Reshaping a minibinder for ribosomal protein mL53

The target is large ribosomal subunit protein mL53 from Zoopagales, or possibly one domain of it: MTSIVRHLTQVTATIPSMHRGNKSCRVFLARIMTDEALRSNPTCKFQVNLVDDIQQASQLHVVFRDGLKMDLATASMKPEEILEAVGKHARKLQDKADAMG

The starting design is a helical minibinder of 83 residues: GEERRRHRKERRYLLKIFLSSLVIDMKDLLAMEKKGGEDEAEEIEEIKEELAEEYRDYYNFGRANGFSKEEIEEILRELFAQQ

A model of the two together, with the target as the first chain:
């Protein structure tokens, strides 16, 4: 969990304010935004946009420290699927960092 | 300092957002239990388990960000009493 945040520069979530999307985006944020993770990478920007549009599906925008941008339609994903999608690239960056040391 | 106070204020705001979403679903479940009777008991129990898991995630978020059990429960009580 905490290793994911080390490789991010931005996390932007767009969430329907009256639970009009699934819960996965909120759960994902709750699982990754620990005090330890945020201390390990204080430059990562977290932004949560609450929208009143009942037609708006939840969305997650993630930018990695290598510049990769990932947009996830989180309304159709389980929290574990979101974690896996983001974690896959984060593990790739971690493996690269480990090989350099 | 001012940045630490702002940081904690932002985390309390997020915790409140997460818990308010949960409270809405909890109120829906309570209405379902009152109306549903025995025919829907299995579905109700499954929903209870899903909500408990979601609460655990938000509770862990609150604890990991420096909020006590009492503070988290106070926010939950405030939200549940609203509307």
């Amino acid at each position: 969990m905490t290793s994911i945040v080390r490789h991010l520069t931005q996390v932007t979530a767009t969430i329907p304010s009256m639970h009009r999307g699934n819960k996965s985006c909120r759960v994902f944020l709750a699982r990754i935004m620990t005090d330890e993770a945020l201390r390990s990478n204080p430059t990562c920007k977290f932004q949560v946009n609450l929208v009143d549009d009942i037609q708006q599906a939840s969305q997650l925008h993630v930018v990695f420290r290598d510049g990769l941008k990932m947009d996830l339609a989180t309304a159709s994903m389980k929290p574990e699927e979101i974690l896996e999608a983001v974690g896959k690239h984060a593990r790739k960056l971690q493996d690269k960092a480990d090989a350099m040391g | 300092g001012e940045e630490r106070r702002r940081h904690r204020k932002e985390r309390r705001y997020l915790l409140k957002i997460f818990l308010s979403s949960l409270v809405i679903d909890m109120k829906d479940l309570l209405a379902m239990e009152k109306k549903g009777g025995e025919d829907e008991a299995e579905e109700i129990e499954e929903i209870k388990e899903e909500l408990a898991e979601e609460y655990r995630d938000y509770y862990n978020f609150g604890r990991a960000n420096g909020f006590s059990k009492e503070e988290i429960e106070e926010i939950l009580r405030e939200l549940f009493a609203q509307q």

The site centers on a helical stretch of the target, where nonpolar Val27, Ala30 and Met33 lie among positively charged Lys23, Arg26 and Arg31. The target's His19 and Arg20 sit at one end, its Thr34, Asp35 and Leu38 at the other, and its strand residues Val48 and Leu50 alongside. The binder meets this surface with its first two helices.

The structures and binding effects here are a model's predictions, presumably sensible but not measured. Each step makes substitutions in the current lead, the best binder so far, and is compared with it.

1. What happens with histidine in place of Phe61 and phenylalanine in place of Asn65? Result: The pair is predicted to weaken binding greatly. In the starting design, these second-helix residues share the target's Met33: Phe61 rests against it and Ala30, while Asn65 hydrogen-bonds to its backbone. The variant has no reliable docked structure. A more polar ring at 61 or the missing hydrogen-bond donor at 65 could be responsible.

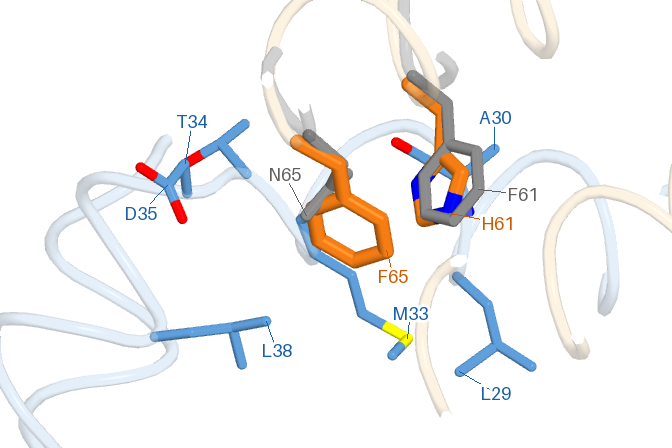
Histidine at 61 and phenylalanine at 65 near target Ala30 and Met33, with old side chains gray, new ones orange and target residues blue. In every panel, a dashed line is a polar contact in that particular model; the discussion ignores those that don't recur across predictions.

2. How does the binder fare with glycine in place of Asp57 and valine in place of Asn65? Result: It is far less likely to bind, by the model, which cannot place it with confidence. Asp57 lies against the target's Val27 and forms a salt bridge with Arg31. Glycine gives up that charge and tends to loosen a helix, while valine cannot supply the side-chain hydrogen bond of Asn65.

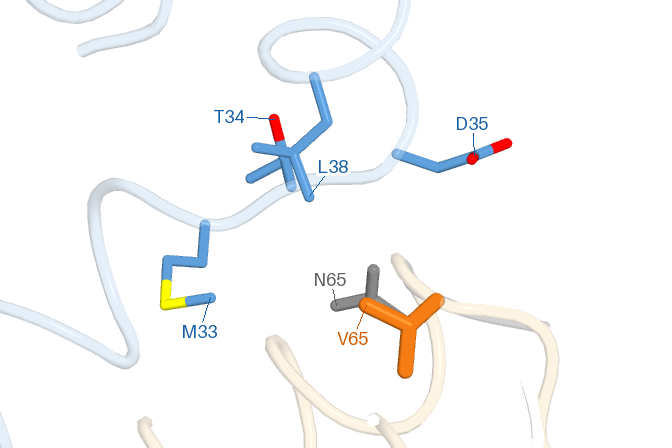
Valine in place of Asn65, laid onto the earlier design's pose, beside target Met33, Thr34 and Asp35.

3. What about phenylalanine in place of Ile17, valine in place of Ile24 and histidine in place of Glu54? Result: This variant comes out behind in the prediction. On the first helix, Phe17 keeps the target's Leu50 and also reaches its Ile15, Ser17 and Arg26, while position 24 shifts from target His19 to Arg20. On the second, His54 loses glutamate's salt bridge to Arg26, and the binder's Tyr58 loses its hydrogen bond to the same arginine. Those polar losses may outweigh the added packing.

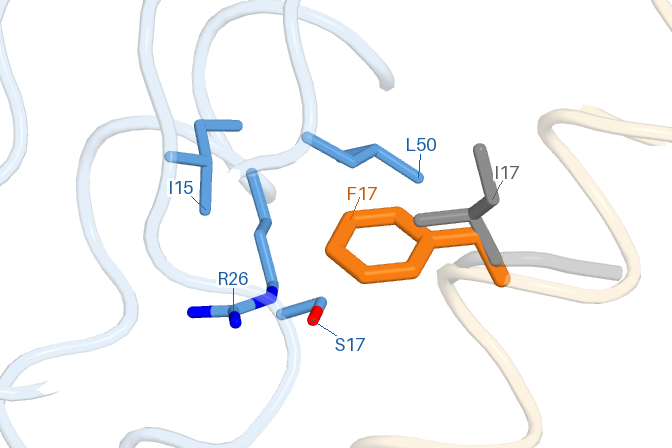
Phenylalanine in place of Ile17, with target Ile15, Ser17, Arg26 and Leu50.

4. What follows from alanine in place of Glu54 and leucine in place of Phe61? Result: The design is predicted to bind much worse, and its placement becomes uncertain. Alanine cannot pair with the target's Arg26. Leucine is still hydrophobic, but may cover the target's Ala30 and Met33 less well than a flat ring does.

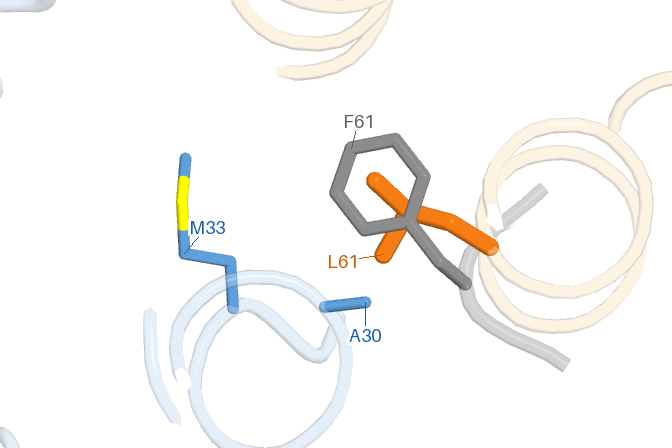
Leucine in place of Phe61, with target Ala30 and Met33.

5. What is the effect of isoleucine in place of Phe18 and tyrosine in place of Ala64? Result: The variant falls far behind in the prediction, with no dependable pose. Phe18 reaches from the first helix to the target's Arg26 and Ala30, and isoleucine may leave a gap there. Ala64 sits against target Thr34, close enough for a backbone-to-backbone hydrogen bond with Asp35, so tyrosine may be too bulky.

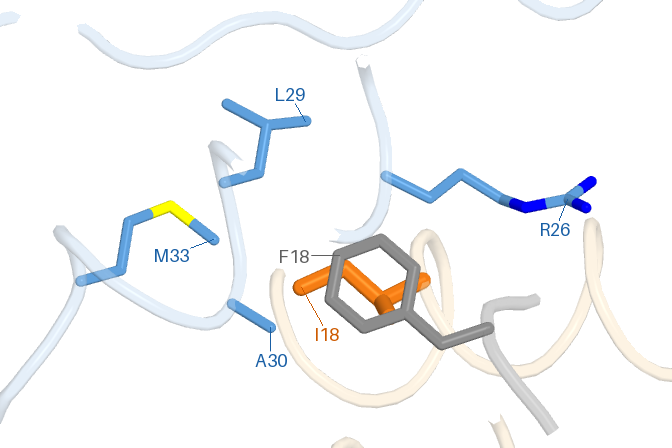
Isoleucine in place of Phe18, with target Arg26, Leu29, Ala30 and Met33.

6. What comes of glutamate in place of Asp57 and alanine in place of Tyr58? Result: Predicted binding weakens sharply, and the model finds no convincing complex. Tyr58 both covers the target's Arg26, Val27 and Ala30 and hydrogen-bonds to Arg26. Since glutamate preserves the charge at 57, the missing tyrosine is the likelier cause, though neither substitution is tested alone.

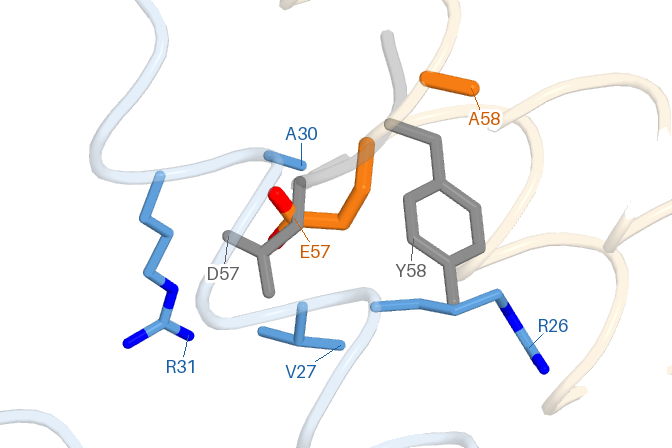
Glutamate at 57 and alanine at 58, with target Arg26, Val27, Ala30 and Arg31.

7. How does the first helix respond to phenylalanine in place of Tyr13 and aspartate in place of Leu14? Result: The design is much less likely to bind, by the model. Tyr13 only grazes the target's Leu50, and Phe13 makes no lasting contact. Leu14 nestles against target Met33 and Val48, whereas Asp14 just brushes Met33. A short, charged side chain probably suits this greasy patch poorly.

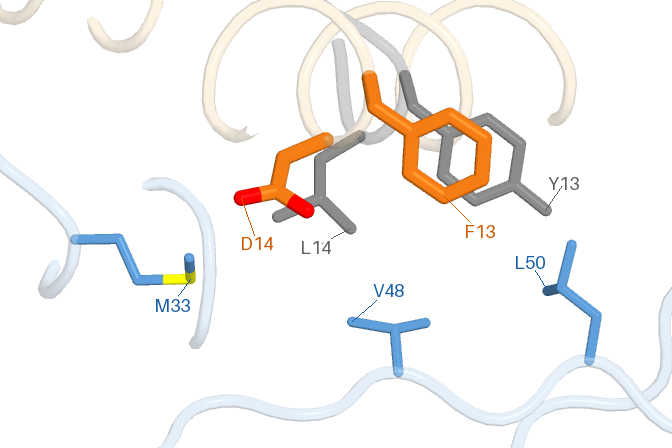
Phenylalanine at 13 and aspartate at 14, with target Met33, Val48 and Leu50.

8. What happens with glycine in place of Ile24 and serine in place of Ala64? Result: The pair is predicted to strengthen binding, and this variant becomes the current lead. Position 24 trades side-chain contact with the target's His19 for a backbone hydrogen bond to Arg20, perhaps because glycine allows a closer approach. Ser64 keeps alanine's contacts with target Thr34 and Asp35. The visible change is at 24, but the credit cannot be divided.

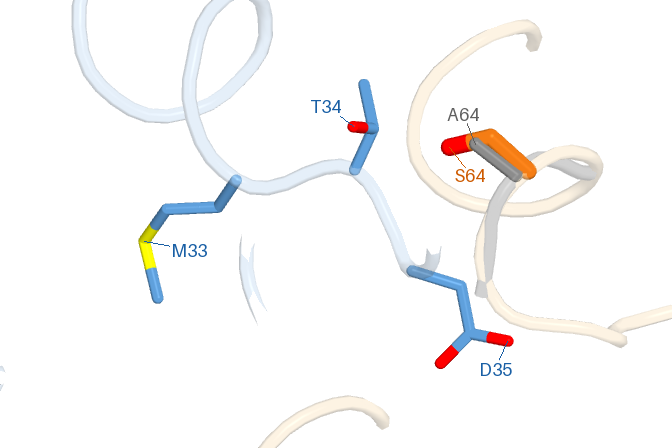
Serine in place of Ala64, with target Met33, Thr34 and Asp35.

9. What about arginine in place of Ile17, methionine in place of Asp25 and asparagine in place of Asp28? Result: The variant is far inferior by the predicted score. In the current lead, both first-helix aspartates form salt bridges with the target's Arg20. Met25 merely rests against it, and Asn28 has no stable partner. Arg17 still meets target Leu50, but losing two acids and adding a base plausibly works against such a positive surface.

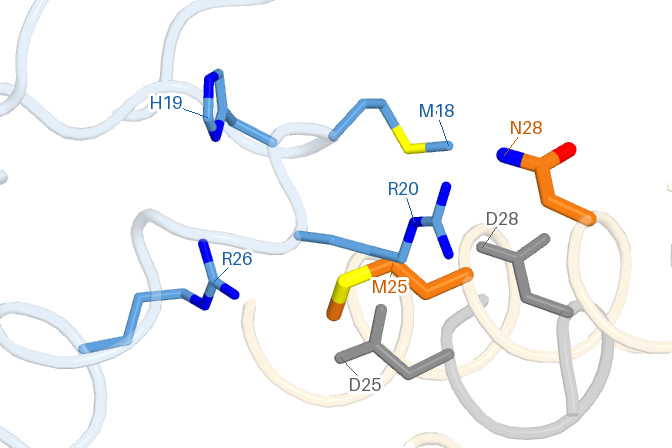
Methionine at 25 and asparagine at 28, with target His19, Arg20 and Arg26.

10. What do lysine in place of His7 and histidine in place of Arg11 do? Result: They are predicted to weaken binding. Position 7 has no consistent target contact either way. The long Arg11 side chain lies against the target's Leu38, while the shorter His11 only skims Leu38 and Met33. The binder's Ser64 also loses its backbone hydrogen bond to target Asp35, suggesting that this end of the interface loosens.

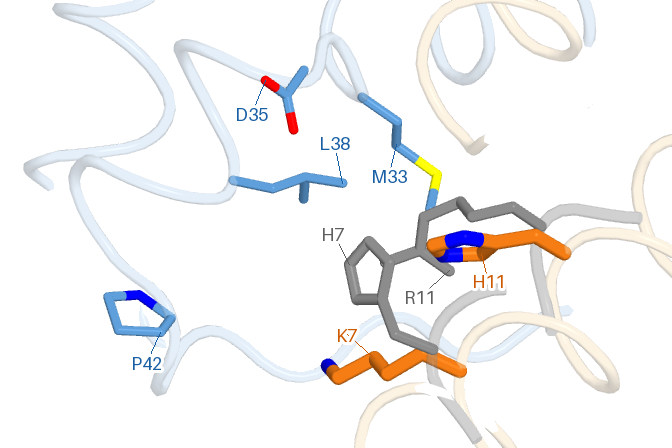
Lysine at 7 and histidine at 11, with target Met33, Asp35 and Leu38.

11. How does the design fare with glutamate in place of Asp25, histidine in place of Asn65 and tyrosine in place of Phe80? Result: It comes out ahead in the prediction and takes over as the current lead. The longer Glu25 switches its salt bridge from the target's Arg20 to Arg26 and touches His19, which also gains contacts with the binder's Ser21 and Asp28. His65 keeps the hydrogen bond to the target's Met33 backbone and adds packing against Thr34 and Asp35, so both ends may contribute. Position 80, on the third helix, stays out of steady contact.

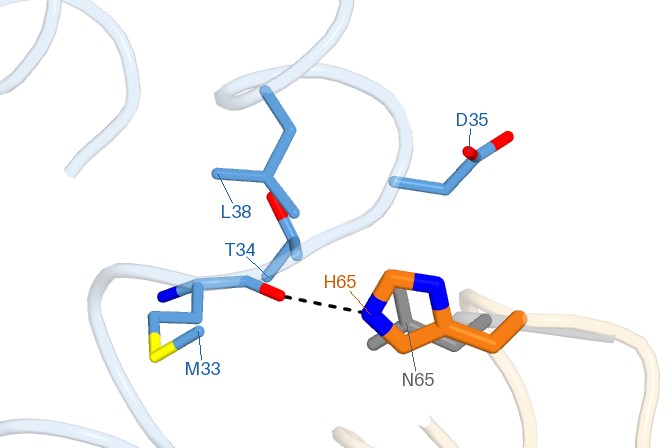
Histidine in place of Asn65, with target Met33, Thr34, Asp35 and Leu38.

12. What follows from aspartate in place of Glu25 and histidine in place of Glu50? Result: This version is predicted to bind worse. Asp25 pairs with the target's Lys23 instead of Arg26, and the binder's Glu54 loses its own bridge to Arg26. His50, on the second helix, gives up a faint contact with Lys23. Glutamate's extra reach at 25 may help hold the acids around Arg26, although the lost charge at 50 could matter too.

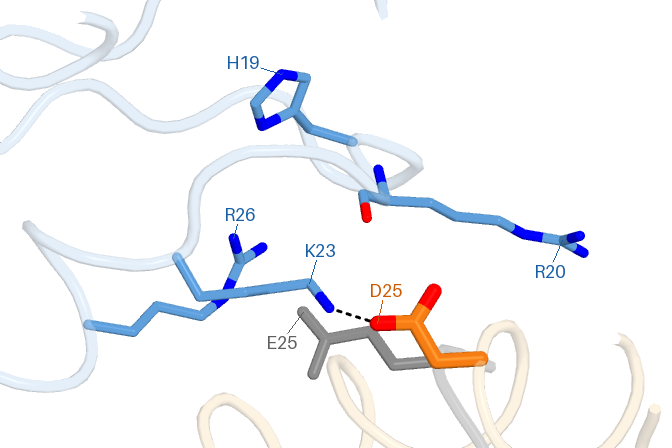
Aspartate in place of Glu25, with target His19, Arg20, Lys23 and Arg26.

13. What is the effect of asparagine in place of Ser21 and aspartate in place of Glu54? Result: Binding is predicted to be much weaker. Asn21, on the first helix, gains a hydrogen bond to the target's His19 backbone, but the shorter Asp54 bridges to Lys23 rather than Arg26. The binder's Glu25 and Tyr58 also lose their polar links to Arg26. The charges are unchanged, so geometry around that arginine is the likely problem.

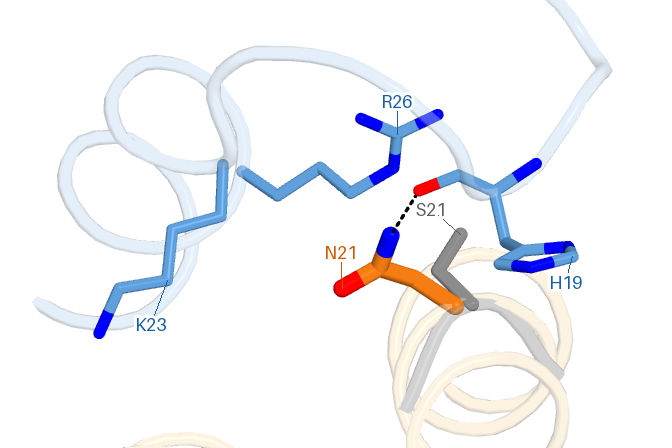
Asparagine in place of Ser21, with target His19, Lys23 and Arg26.

14. What comes of tyrosine in place of Arg11 and isoleucine in place of Leu14? Result: The prediction is about level, so the current lead stays. Arg11 by now only grazes the target's Leu38, whereas Tyr11 settles against both Leu38 and Met33. Ile14 keeps target Val48 but lets go of Met33. The gain and loss may cancel.

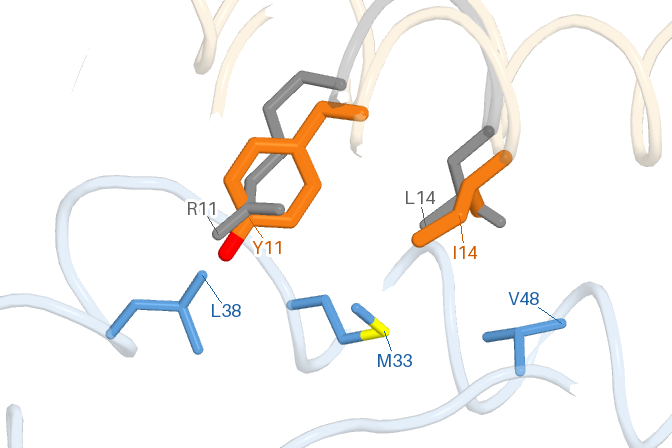
Tyrosine at 11 and isoleucine at 14, with target Met33, Leu38 and Val48.

15. What happens with tryptophan in place of Tyr58 and glycine in place of Phe61? Result: The binder is far inferior by the predicted score, and no trustworthy pose emerges. Glycine removes the ring covering the target's Ala30 and Met33. Tryptophan is aromatic, but it is larger than tyrosine and lacks the hydroxyl suited to bonding with target Arg26. Either could disrupt the center of the interface.

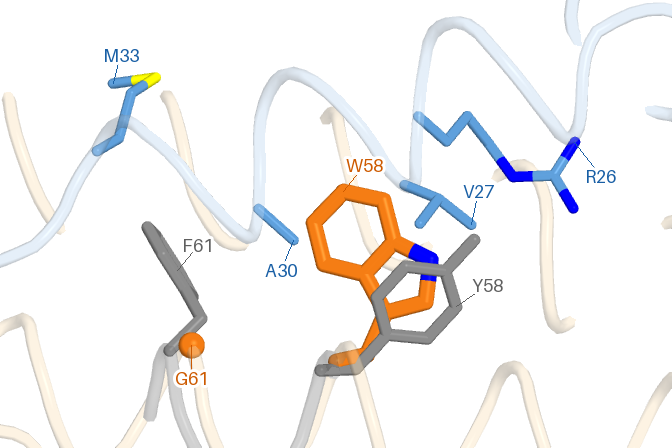
Tryptophan at 58 and glycine at 61, with target Arg26, Val27, Ala30 and Met33.

16. What about valine in place of Ile17 and arginine in place of Tyr58? Result: The model rates binding far less likely and cannot settle on an arrangement. Valine offers slightly less surface to the target's Leu50. The more drastic change is at 58, where arginine would put a positive charge beside target Arg26 and remove the ring over Val27 and Ala30.

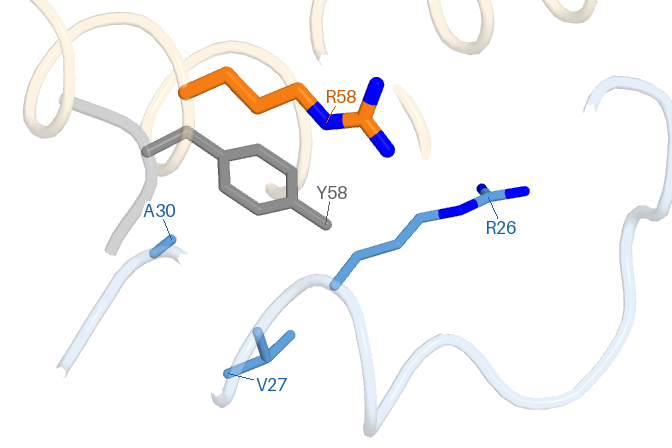
Arginine in place of Tyr58, with target Arg26, Val27 and Ala30.

17. What do tyrosine in place of Arg11, alanine in place of Gly24 and alanine in place of Phe61 do together? Result: They leave the design far behind in the prediction. Ala61 touches the target's Ala30 but no longer Met33, which Tyr11 only brushes. Position 24 loses its slight contact with target His19, and the binder's Glu25 and Asp28 lose hold of His19 too. Tyr11 was tolerated in step 14, so suspicion falls on the alanines, especially at 61, where every replacement has come with a large predicted loss.

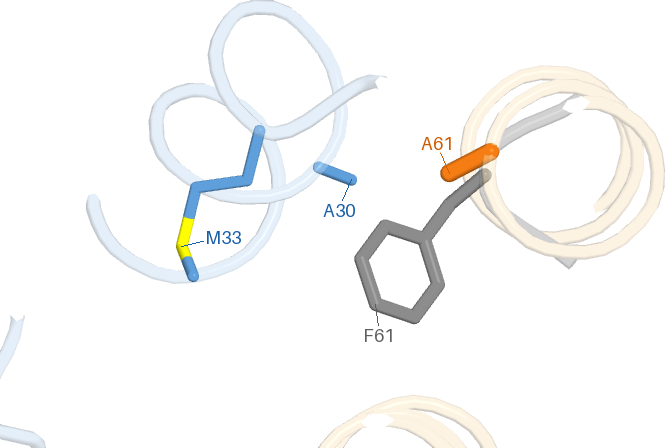
Alanine in place of Phe61, with target Ala30 and Met33.

18. How does the second helix respond to valine in place of Asp57 and arginine in place of His65? Result: The variant is predicted to bind worse. Val57 lies against the target's Val27, Ala30 and Arg31 but cannot form aspartate's salt bridge. Arg65 gains a bridge to target Asp35, giving up histidine's packing and its hydrogen bond to the Met33 backbone. The new contacts apparently do not repay the old.

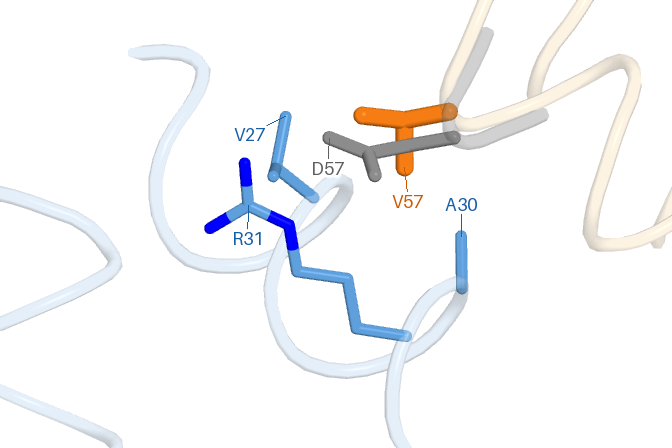
Valine in place of Asp57, with target Val27, Ala30 and Arg31.

19. What follows from arginine in place of Tyr13 and glycine in place of Ser21? Result: The design is more likely to bind, by the model, and becomes the current lead. Where Tyr13 scarcely met the target's Leu50, Arg13 hydrogen-bonds to the strand backbone at Val48. Gly21 gives up serine's packing against target His19 and only skims Arg26. The new bond may explain the gain, or glycine may leave Arg26 more room.

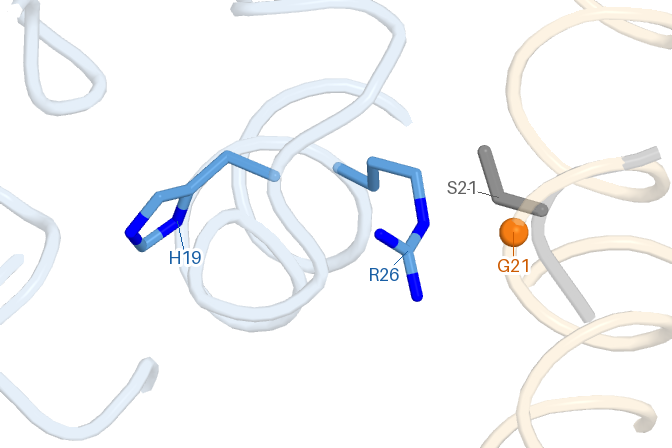
Glycine in place of Ser21, with target His19 and Arg26.

The best design overall carries the substitutions from steps 8, 11 and 19: Arg13, Gly21, Gly24, Glu25, Ser64, His65 and Tyr80. It is predicted to bind far better than the start, with a confidently modelled interface.

Its sequence is: GEERRRHRKERRRLLKIFLSGLVGEMKDLLAMEKKGGEDEAEEIEEIKEELAEEYRDYYNFGRSHGFSKEEIEEILRELYAQQ

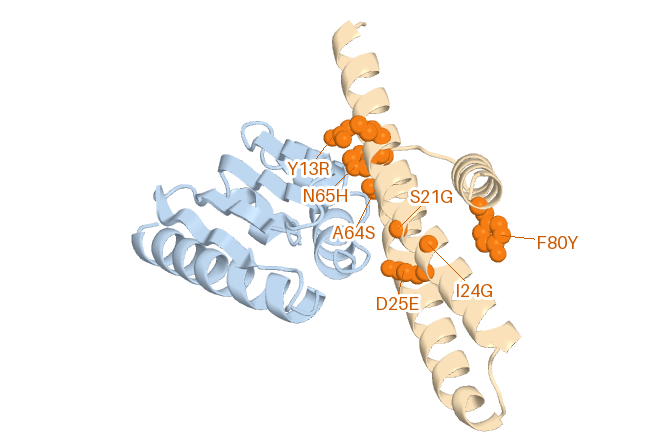
The final complex, with the target pale blue, the binder pale orange and side chains that differ from the start as orange spheres.

What does this target want from a binder? Substitutions came in groups, so lessons about single positions are inferences. The predictions favor an aromatic center, with the binder's Phe18, Tyr58 and Phe61 surrounding the target's Ala30. Next to it, hydrophobic residues at binder positions 14 and 17 cover target Met33, Val48 and Leu50.

Around that center, they favor acids of the right length. The binder's Glu25 and Glu54 join Tyr58 in holding target Arg26, while its Asp57 pairs with Arg31 and its Asp28 with Arg20. At the edges, they favor small residues at binder positions 21, 24 and 64, and hydrogen bonds to the target's backbone: Arg13 to Val48, Ser64 to Asp35 and His65 to Met33.

The predictions argue against replacing the central rings, putting a charge at 14, shortening the glutamates at 25 and 54, or trading the interface acids for neutral side chains, even ones that offer more packing.